Substitutions in a minibinder against Na(+)-translocating NADH-quinone reductase subunit F

The target was Na(+)-translocating NADH-quinone reductase subunit F from Candidatus Thorarchaeota.

Target sequence: MPKVTVVDFMGEIQKEFTVESGTKLLKALIDHEVEIVHTCGGNAKCTTCRVTIHKGVPTKKTQAQQERFERAIKSGQPQFDHPAVFLSCQVVVENDITVSASETFNSVIHDSLGKDTEDKVTPDPVWLDHEVPDWWGG

Starting binder sequence: SKELNAFLRREKDRIKAAGIVEYKRILEAGKRLGMSPRESKRIANRIFERRFDMALYVLARIYRAQ

Modelled complex:
Amino acid sequence: MPKVTVVDFMGEIQKEFTVESGTKLLKALIDHEVEIVHTCGGNAKCTTCRVTIHKGVPTKKTQAQQERFERAIKSGQPQFDHPAVFLSCQVVVENDITVSASETFNSVIHDSLGKDTEDKVTPDPVWLDHEVPDWWGG
Amino acid sequence: SKELNAFLRREKDRIKAAGIVEYKRILEAGKRLGMSPRESKRIANRIFERRFDMALYVLARIYRAQ
């Protein structure tokens, strides 16, 4: 069973747990009480559930994520042009993975952490290849 | 190339190490203000979401230009 490790900016472990292979990462994080903003409920319509993957970066990504990131980049948010940033709602856990949540809950901006999320990746995924440069994972 | 990857890795590690020093200073300031560790981390994370990710974006651009 793959292990999910959640770290802070300094690399200190905040949560560590195992999941069944094929589990949606956002669902796993929510079920294990990781504080993660997920405004749209995990449909690749927002970017609030984004994580940085420090180890175990997937070799596949969903087309929905790619399109959402392209829109964000075109609208002036180049930080989404990053090989280790993923929407946790679009990640299926197959191997050990180490992540950190990017967006911090702020009660001034966020009414809640987000809408309920489905067990499976939504919308139905179209999988694309994803290249991870050697300098990131090394 | 191996040389480019090694350079980018060293720069990534250097930028992260410098960021950790500043991150710790923010956590210390929060502690002095009577904030919980959770509240202090929320502030530090918000400050660094933009700064650190932007630096890594620049490194990614350099890699892709090769």

All structures and binding outcomes described here were computed predictions, and none was measured experimentally.

1. The first design made M54E in the starting binder, which served as the baseline. M54, in the second helix, lay against target P78. The substitution brought a decline in predicted binding and was not kept. The variant could not be placed reliably on the target, but a carboxylate was probably a poorer partner than methionine for a nonpolar proline ring.

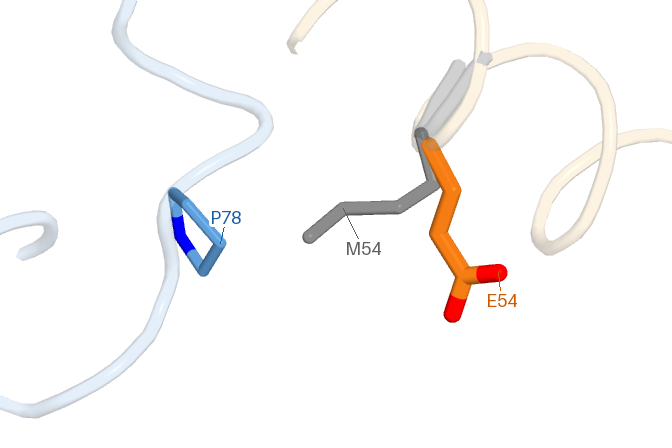
M54E is shown with target P78, with the old side chain in gray, the new one in orange and the target in blue. In every panel, a dashed line is a polar contact in that particular model; a bond that most other predictions lack is treated as absent in the text.

2. R38P, K41R and L59V all altered the second helix. Binder R38 and K41 had formed salt bridges with target E35 and D8, respectively, and L59 had rested on target W135. The variant was predicted to bind worse, and the baseline stood. Its contacts were uncertain. Proline removed a charge and may have disturbed the helix, although the other substitutions could also have contributed.

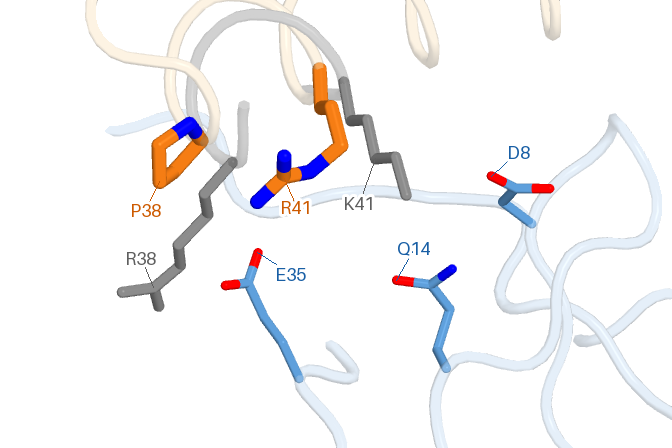
K41R and R38P are shown with target D8, Q14 and E35.

3. N5D changed a first-helix residue that touched target D134 and hydrogen-bonded to the backbone of target W135. Computed affinity seemed about the same as that of the baseline, which was retained. No dependable arrangement of the complex emerged, so the contacts could not explain the tolerance of an added negative charge.

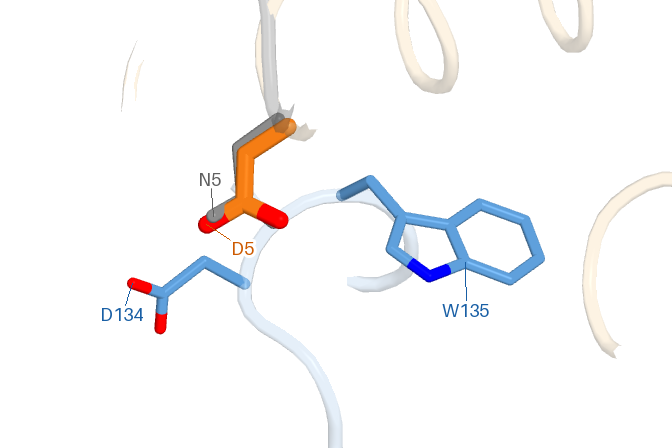
N5D is shown with target D134 and W135.

4. D53L and Y57A were combined in the second helix, where D53 had grazed target Q79 and Y57 had lain against target P78 and D81. The pair gave an improvement in predicted binding and became the baseline. Both new side chains met target H82. Binder A60 reached target P83, R61 paired with target D81, and K12 hydrogen-bonded to the backbone of target W136, while K16 left target F9. Removing the bulky tyrosine may have let the helix settle differently, but neither substitution was tested alone here.

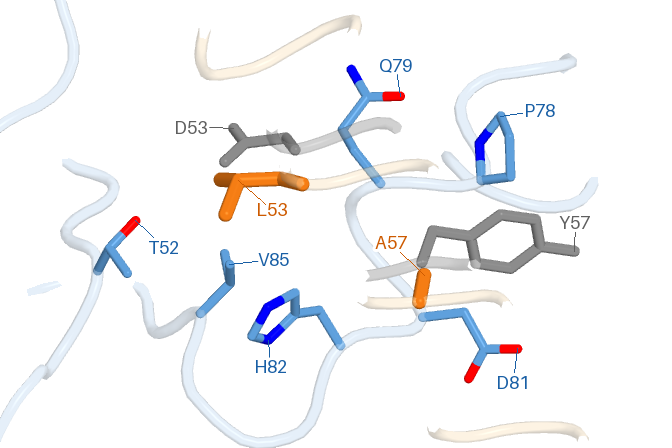
Y57A and D53L are shown with target T52, P78, Q79, D81, H82 and V85.

5. L8R and N45K put a positive charge in each helix, replacing residues that touched target W135 and E103, respectively. The variant was predicted to bind far worse and was set aside. Its position on the target was unresolved. Arginine plausibly suited the tryptophan contact less well than leucine, though its effect could not be separated from that of the lysine.

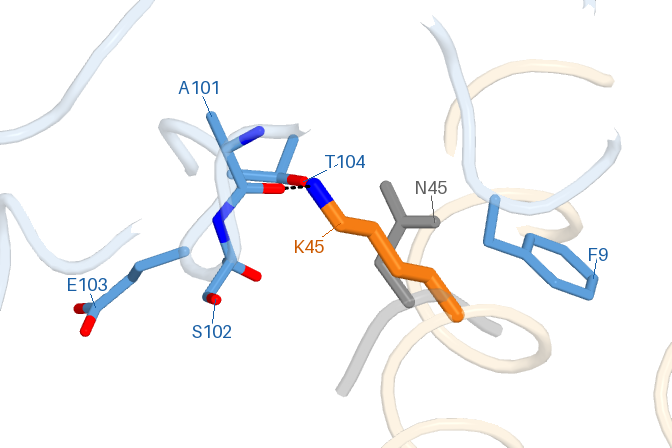
N45K is shown with target F9, A101, S102, E103 and T104.

6. L8F and A60H enlarged two binder residues that touched target W135, with A60 also meeting target P83. Modelled affinity appeared far higher, and this design became the baseline. Binder F8 stayed on target W135 and was joined there by N5, while H60 lay against target P83 and P133. Binder Y63 lost a hydrogen bond to target E131. Aromatic rings offer broad faces to tryptophan and proline, which may have accounted for the joint gain.

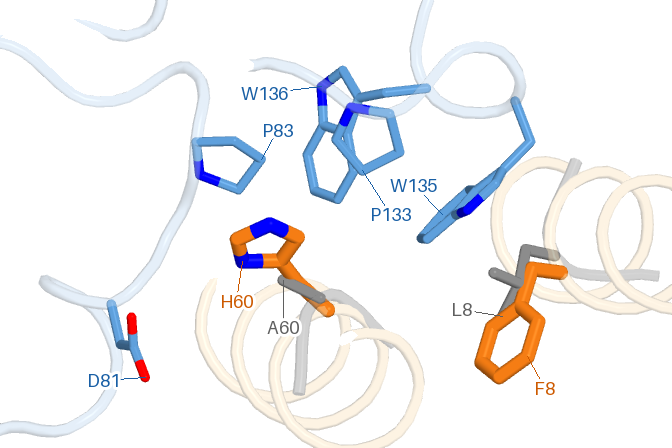
A60H and L8F are shown with target D81, P83, P133, W135 and W136.

7. I20K, E49P and Y63Q came together. In the first helix I20 had touched target M10; in the second, E49 had formed a salt bridge with target R50, and Y63 had covered target P133 and W135. The result was a large decline in predicted binding, and the baseline stood. The modelled complex was too uncertain to interpret, but a proline within a helix and the loss of nonpolar surface were both plausible causes.

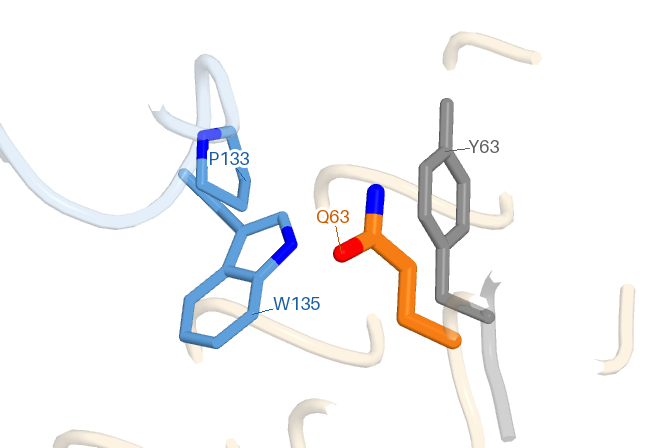
Y63Q is shown with target P133 and W135.

8. F48I and R61K changed second-helix residues that had, respectively, rested on target F9 and paired with target D81. The variant was expected to bind worse and was not kept. Binder I48 still met target F9, but K61 found no lasting partner. Binder E49 also lost its salt bridge to target R50, although K16 regained target F9. The lost charge pairs, or isoleucine's branching close to the helix backbone, may have been responsible.

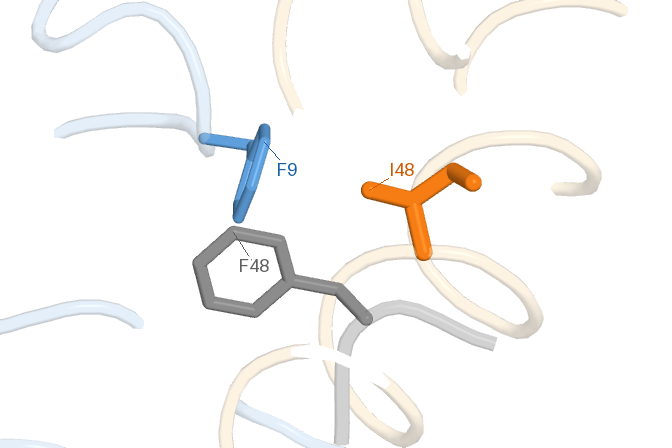
F48I is shown with target F9.

9. E49N alone removed the charge from the binder residue paired with target R50. Predicted affinity seemed far lower than that of the baseline, so glutamate stayed. The shorter N49 only brushed target R50, Q79 and S102, while binder H60 gained contact with target W135. In this setting, the salt bridge had apparently been given up without an adequate replacement.

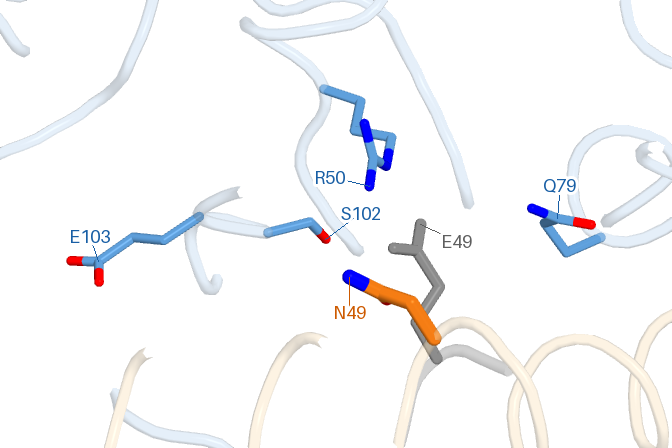
E49N is shown with target R50, Q79, S102 and E103.

10. E49Y replaced the same salt-bridging glutamate with an aromatic residue. It produced a large decline in predicted binding and was discarded. Y49 lay against target F9 and hydrogen-bonded to target S100, while binder N45 and L53 lost contact with that phenylalanine. The ring may have displaced its neighbours as well as forfeiting the pairing with target R50.

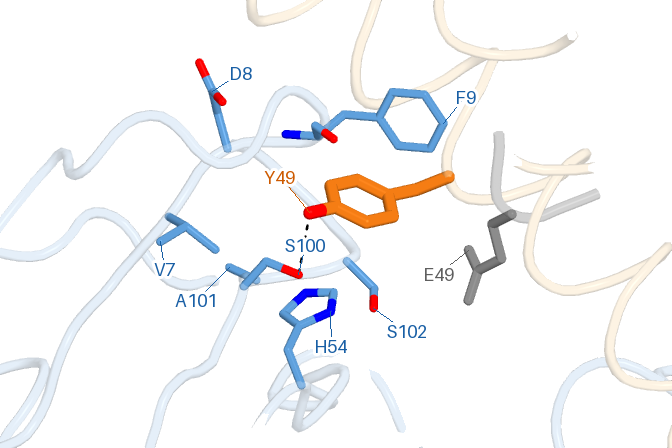
E49Y is shown with target V7, D8, F9, H54, S100, A101 and S102.

11. F8L and E49N altered the binder's contacts with target W135 and R50, respectively. The variant was predicted to bind worse, leaving the baseline unchanged. L8 still met target W135, whereas N49 only skimmed target F9, S100 and A101. The missing salt bridge was again a likely cost. The decline was smaller than with E49N alone, which cast doubt on phenylalanine as the main source of the gain in design 6.

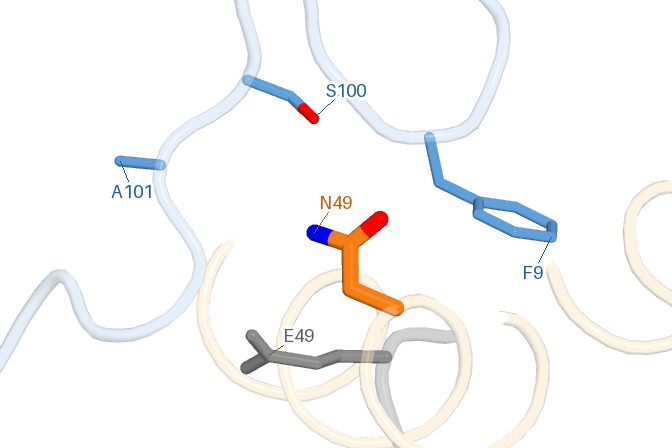
E49N is shown with target F9, S100 and A101, with the old binder laid onto the new pose.

12. L27M in the first helix was paired with K41Q in the second. L27 had touched target M10, and K41 had been only marginally in reach of target D8 and Q14. Computed affinity appeared about the same, and neither substitution was carried forward. M27 made no persistent contact, and Q41 grazed target D8, suggesting that both positions were peripheral.

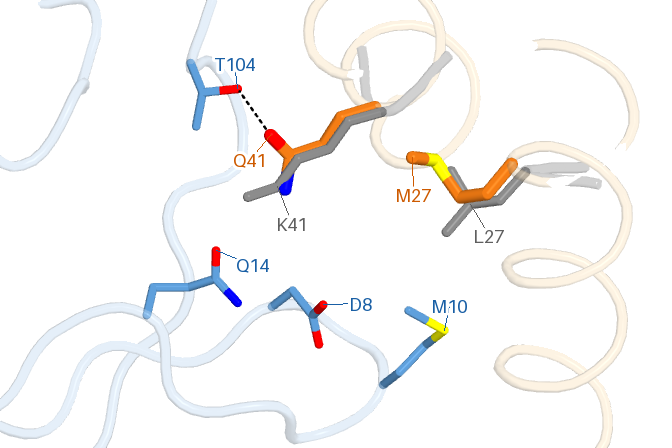
K41Q and L27M are shown with target D8, M10, Q14 and T104.

13. K12L, L56W and L59Y reshaped the surface facing the target's adjacent tryptophans. First-helix K12 had touched both, L56 had met target W136, and L59 had met target W135. A large decline in predicted binding followed, and the baseline stood. Binder W56 spread across target H82, P83, W135 and W136, but L12 kept only target W135 and Y59 had no stable partner. Binder L53, M54 and A57 also lost contacts, so the added bulk may have shifted the second helix.

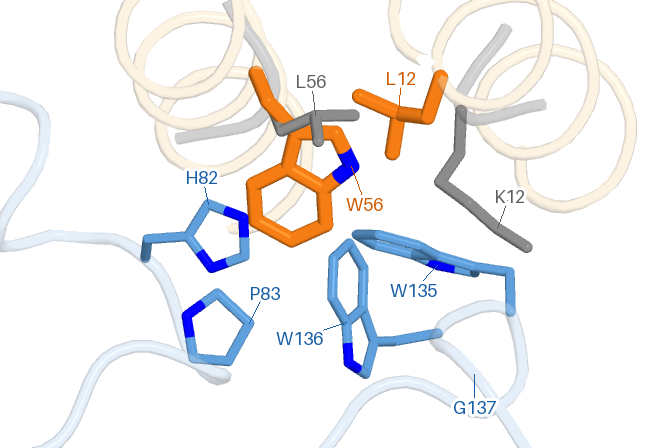
L56W and K12L are shown with target H82, P83, W135, W136 and G137.

14. K12L was next combined with Y23K and Y63V. K12 had lain along target W135 and W136, first-helix Y23 against target F9 and M10, and Y63 against target P133 and W135. The variant was predicted to bind far worse and was dropped. It had no trustworthy placement, though stripping aromatic cover from both nonpolar patches at once was a plausible cause.

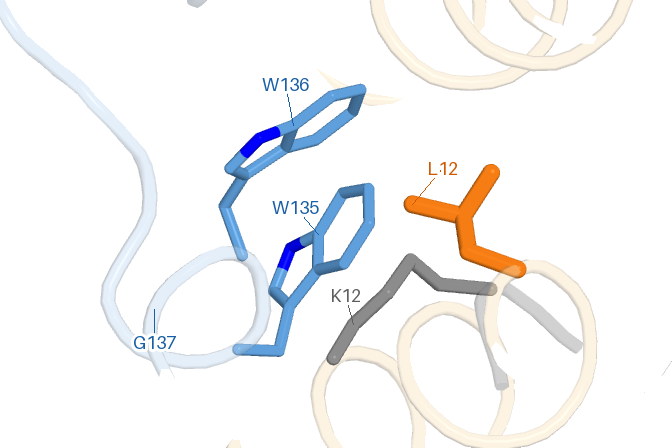
K12L is shown with target W135, W136 and G137, with the variant laid onto the earlier design's pose.

15. H60Y exchanged the binder ring that rested on target P83 and P133. Modelled affinity seemed level with that of the baseline, and histidine was retained. Y60 preserved the proline contacts and added target H82. Either ring apparently served this site, and the extra contact brought no evident benefit.

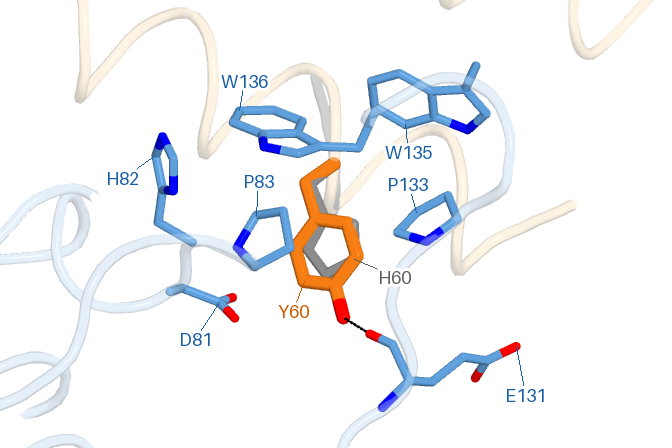
H60Y is shown with target D81, H82, P83, E131, P133, W135 and W136.

16. F48M, E49N and L56M replaced second-helix residues that had engaged target F9, R50 and W136, respectively. Together they gave an improvement in predicted binding and formed the new baseline. M48 and N49 both lay against target F9, and M56 spanned target H82 and W136. Binder K16 regained target F9 and R42 paired with target E35, while K24 and L27 left target M10. The flexible methionines may have allowed a fit in which the glutamate's salt bridge was dispensable, since E49N alone had been costly.

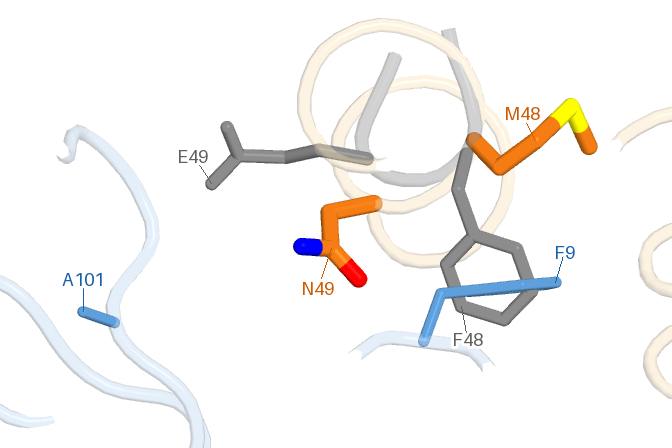
E49N and F48M are shown with target F9 and A101, with the old binder laid onto the new pose.

17. Y23L and M56Q changed the tyrosine on target F9 and M10 and the methionine on target H82 and W136. The variant was expected to bind far worse and was not kept. Both new residues retained those partners, and Q56 added a hydrogen bond to target H82. However, binder K12 and N45 lost their hydrogen bonds to the target backbone. A smaller surface at position 23 or a polar amide against tryptophan may also have contributed.

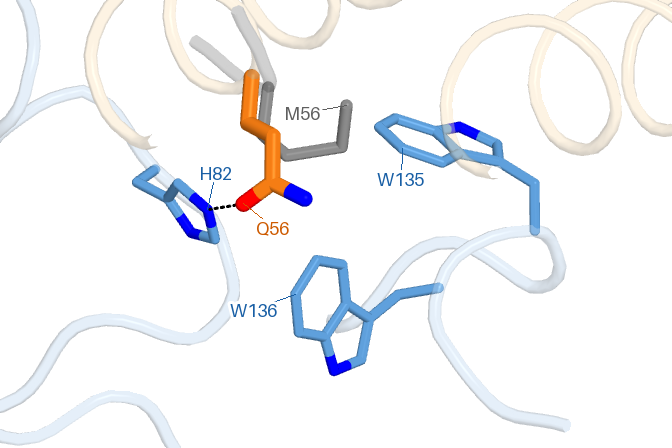
M56Q is shown with target H82, W135 and W136.

18. L53D restored the starting residue at a position where leucine now touched target T52 and V85. Predicted affinity appeared higher, and the design became the baseline. D53 hydrogen-bonded to target T52 and H82, and binder N5 regained its bond to the backbone of target W135. The carboxylate probably suited these polar partners better than leucine did. This hinted that Y57A had driven the gain in design 4, although the surrounding residues had since changed.

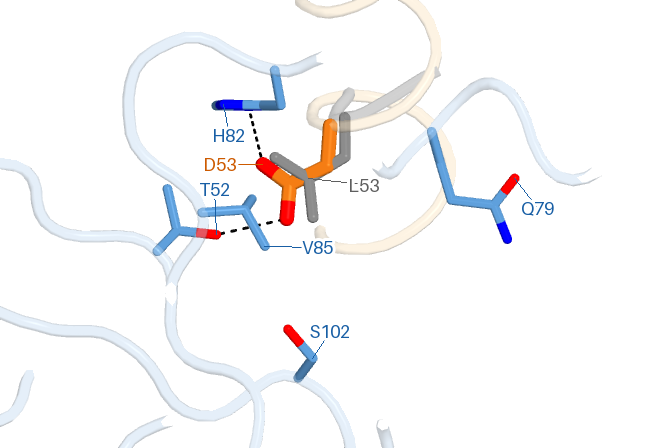
L53D is shown with target T52, Q79, H82, V85 and S102.

19. R9K, N45E and H60E were made together. First-helix R9 had lain on target W135, N45 had hydrogen-bonded to the backbone of target F9, and H60 had touched target P83 and W135. There was no appreciable shift in predicted binding, and the baseline stood. K9 and E45 preserved the old interactions, and E60 met target P83 and P133. E45 sat near the like charge of target D8, a cost perhaps offset by a new salt bridge from binder K41 to that aspartate.

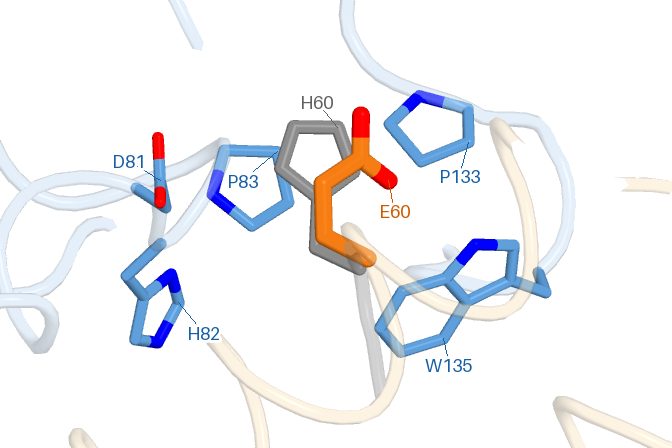
H60E is shown with target D81, H82, P83, P133 and W135.

Design 18 was the best overall, with a confidently modelled interface and far better predicted binding than the starting binder. It carried L8F, F48M, E49N, L56M, Y57A and A60H.

Final binder sequence: SKELNAFFRREKDRIKAAGIVEYKRILEAGKRLGMSPRESKRIANRIMNRRFDMAMAVLHRIYRAQ

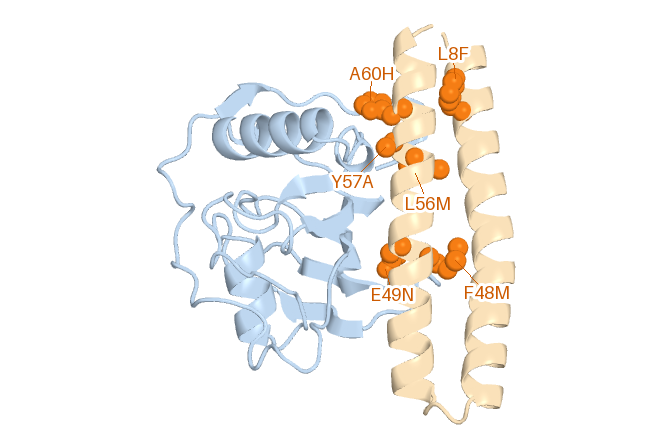
The whole final complex is shown with the target in pale blue, the binder in pale orange and the side chains that differ from the start as orange spheres.

The predictions favored a binder that covered two nonpolar patches on the target's loops. Around target P133, W135 and W136, they favored hydrophobic side chains at binder positions 8, 56 and 59, tyrosine at 63, and a lysine at 12 able to reach the target backbone. Histidine or tyrosine served at 60, and glutamate was tolerated there in combination. Around target F9 and M10, the preferred design used binder I20, Y23, M48 and F52, with K16 and N45 hydrogen-bonding to the backbone. Most of these preferences rested on grouped substitutions or modelled contacts alone.

Elsewhere, the predictions favored aspartate at binder position 53 for target T52 and H82, methionine at 54 for target P78, and probably a small residue at 57. Binder R38, R46 and R64 complemented target E35, E103 and D81. Position 49 depended on its neighbours: glutamate was preferred alongside binder F48 and L56, and asparagine did well only with methionine at both. The predictions disfavored glutamate at 54 and tyrosine at 49, along with designs that put proline in the second helix, placed a charge at 8 or 20, crowded 56 and 59 with large rings, or gave up the tyrosines at 23 and 63.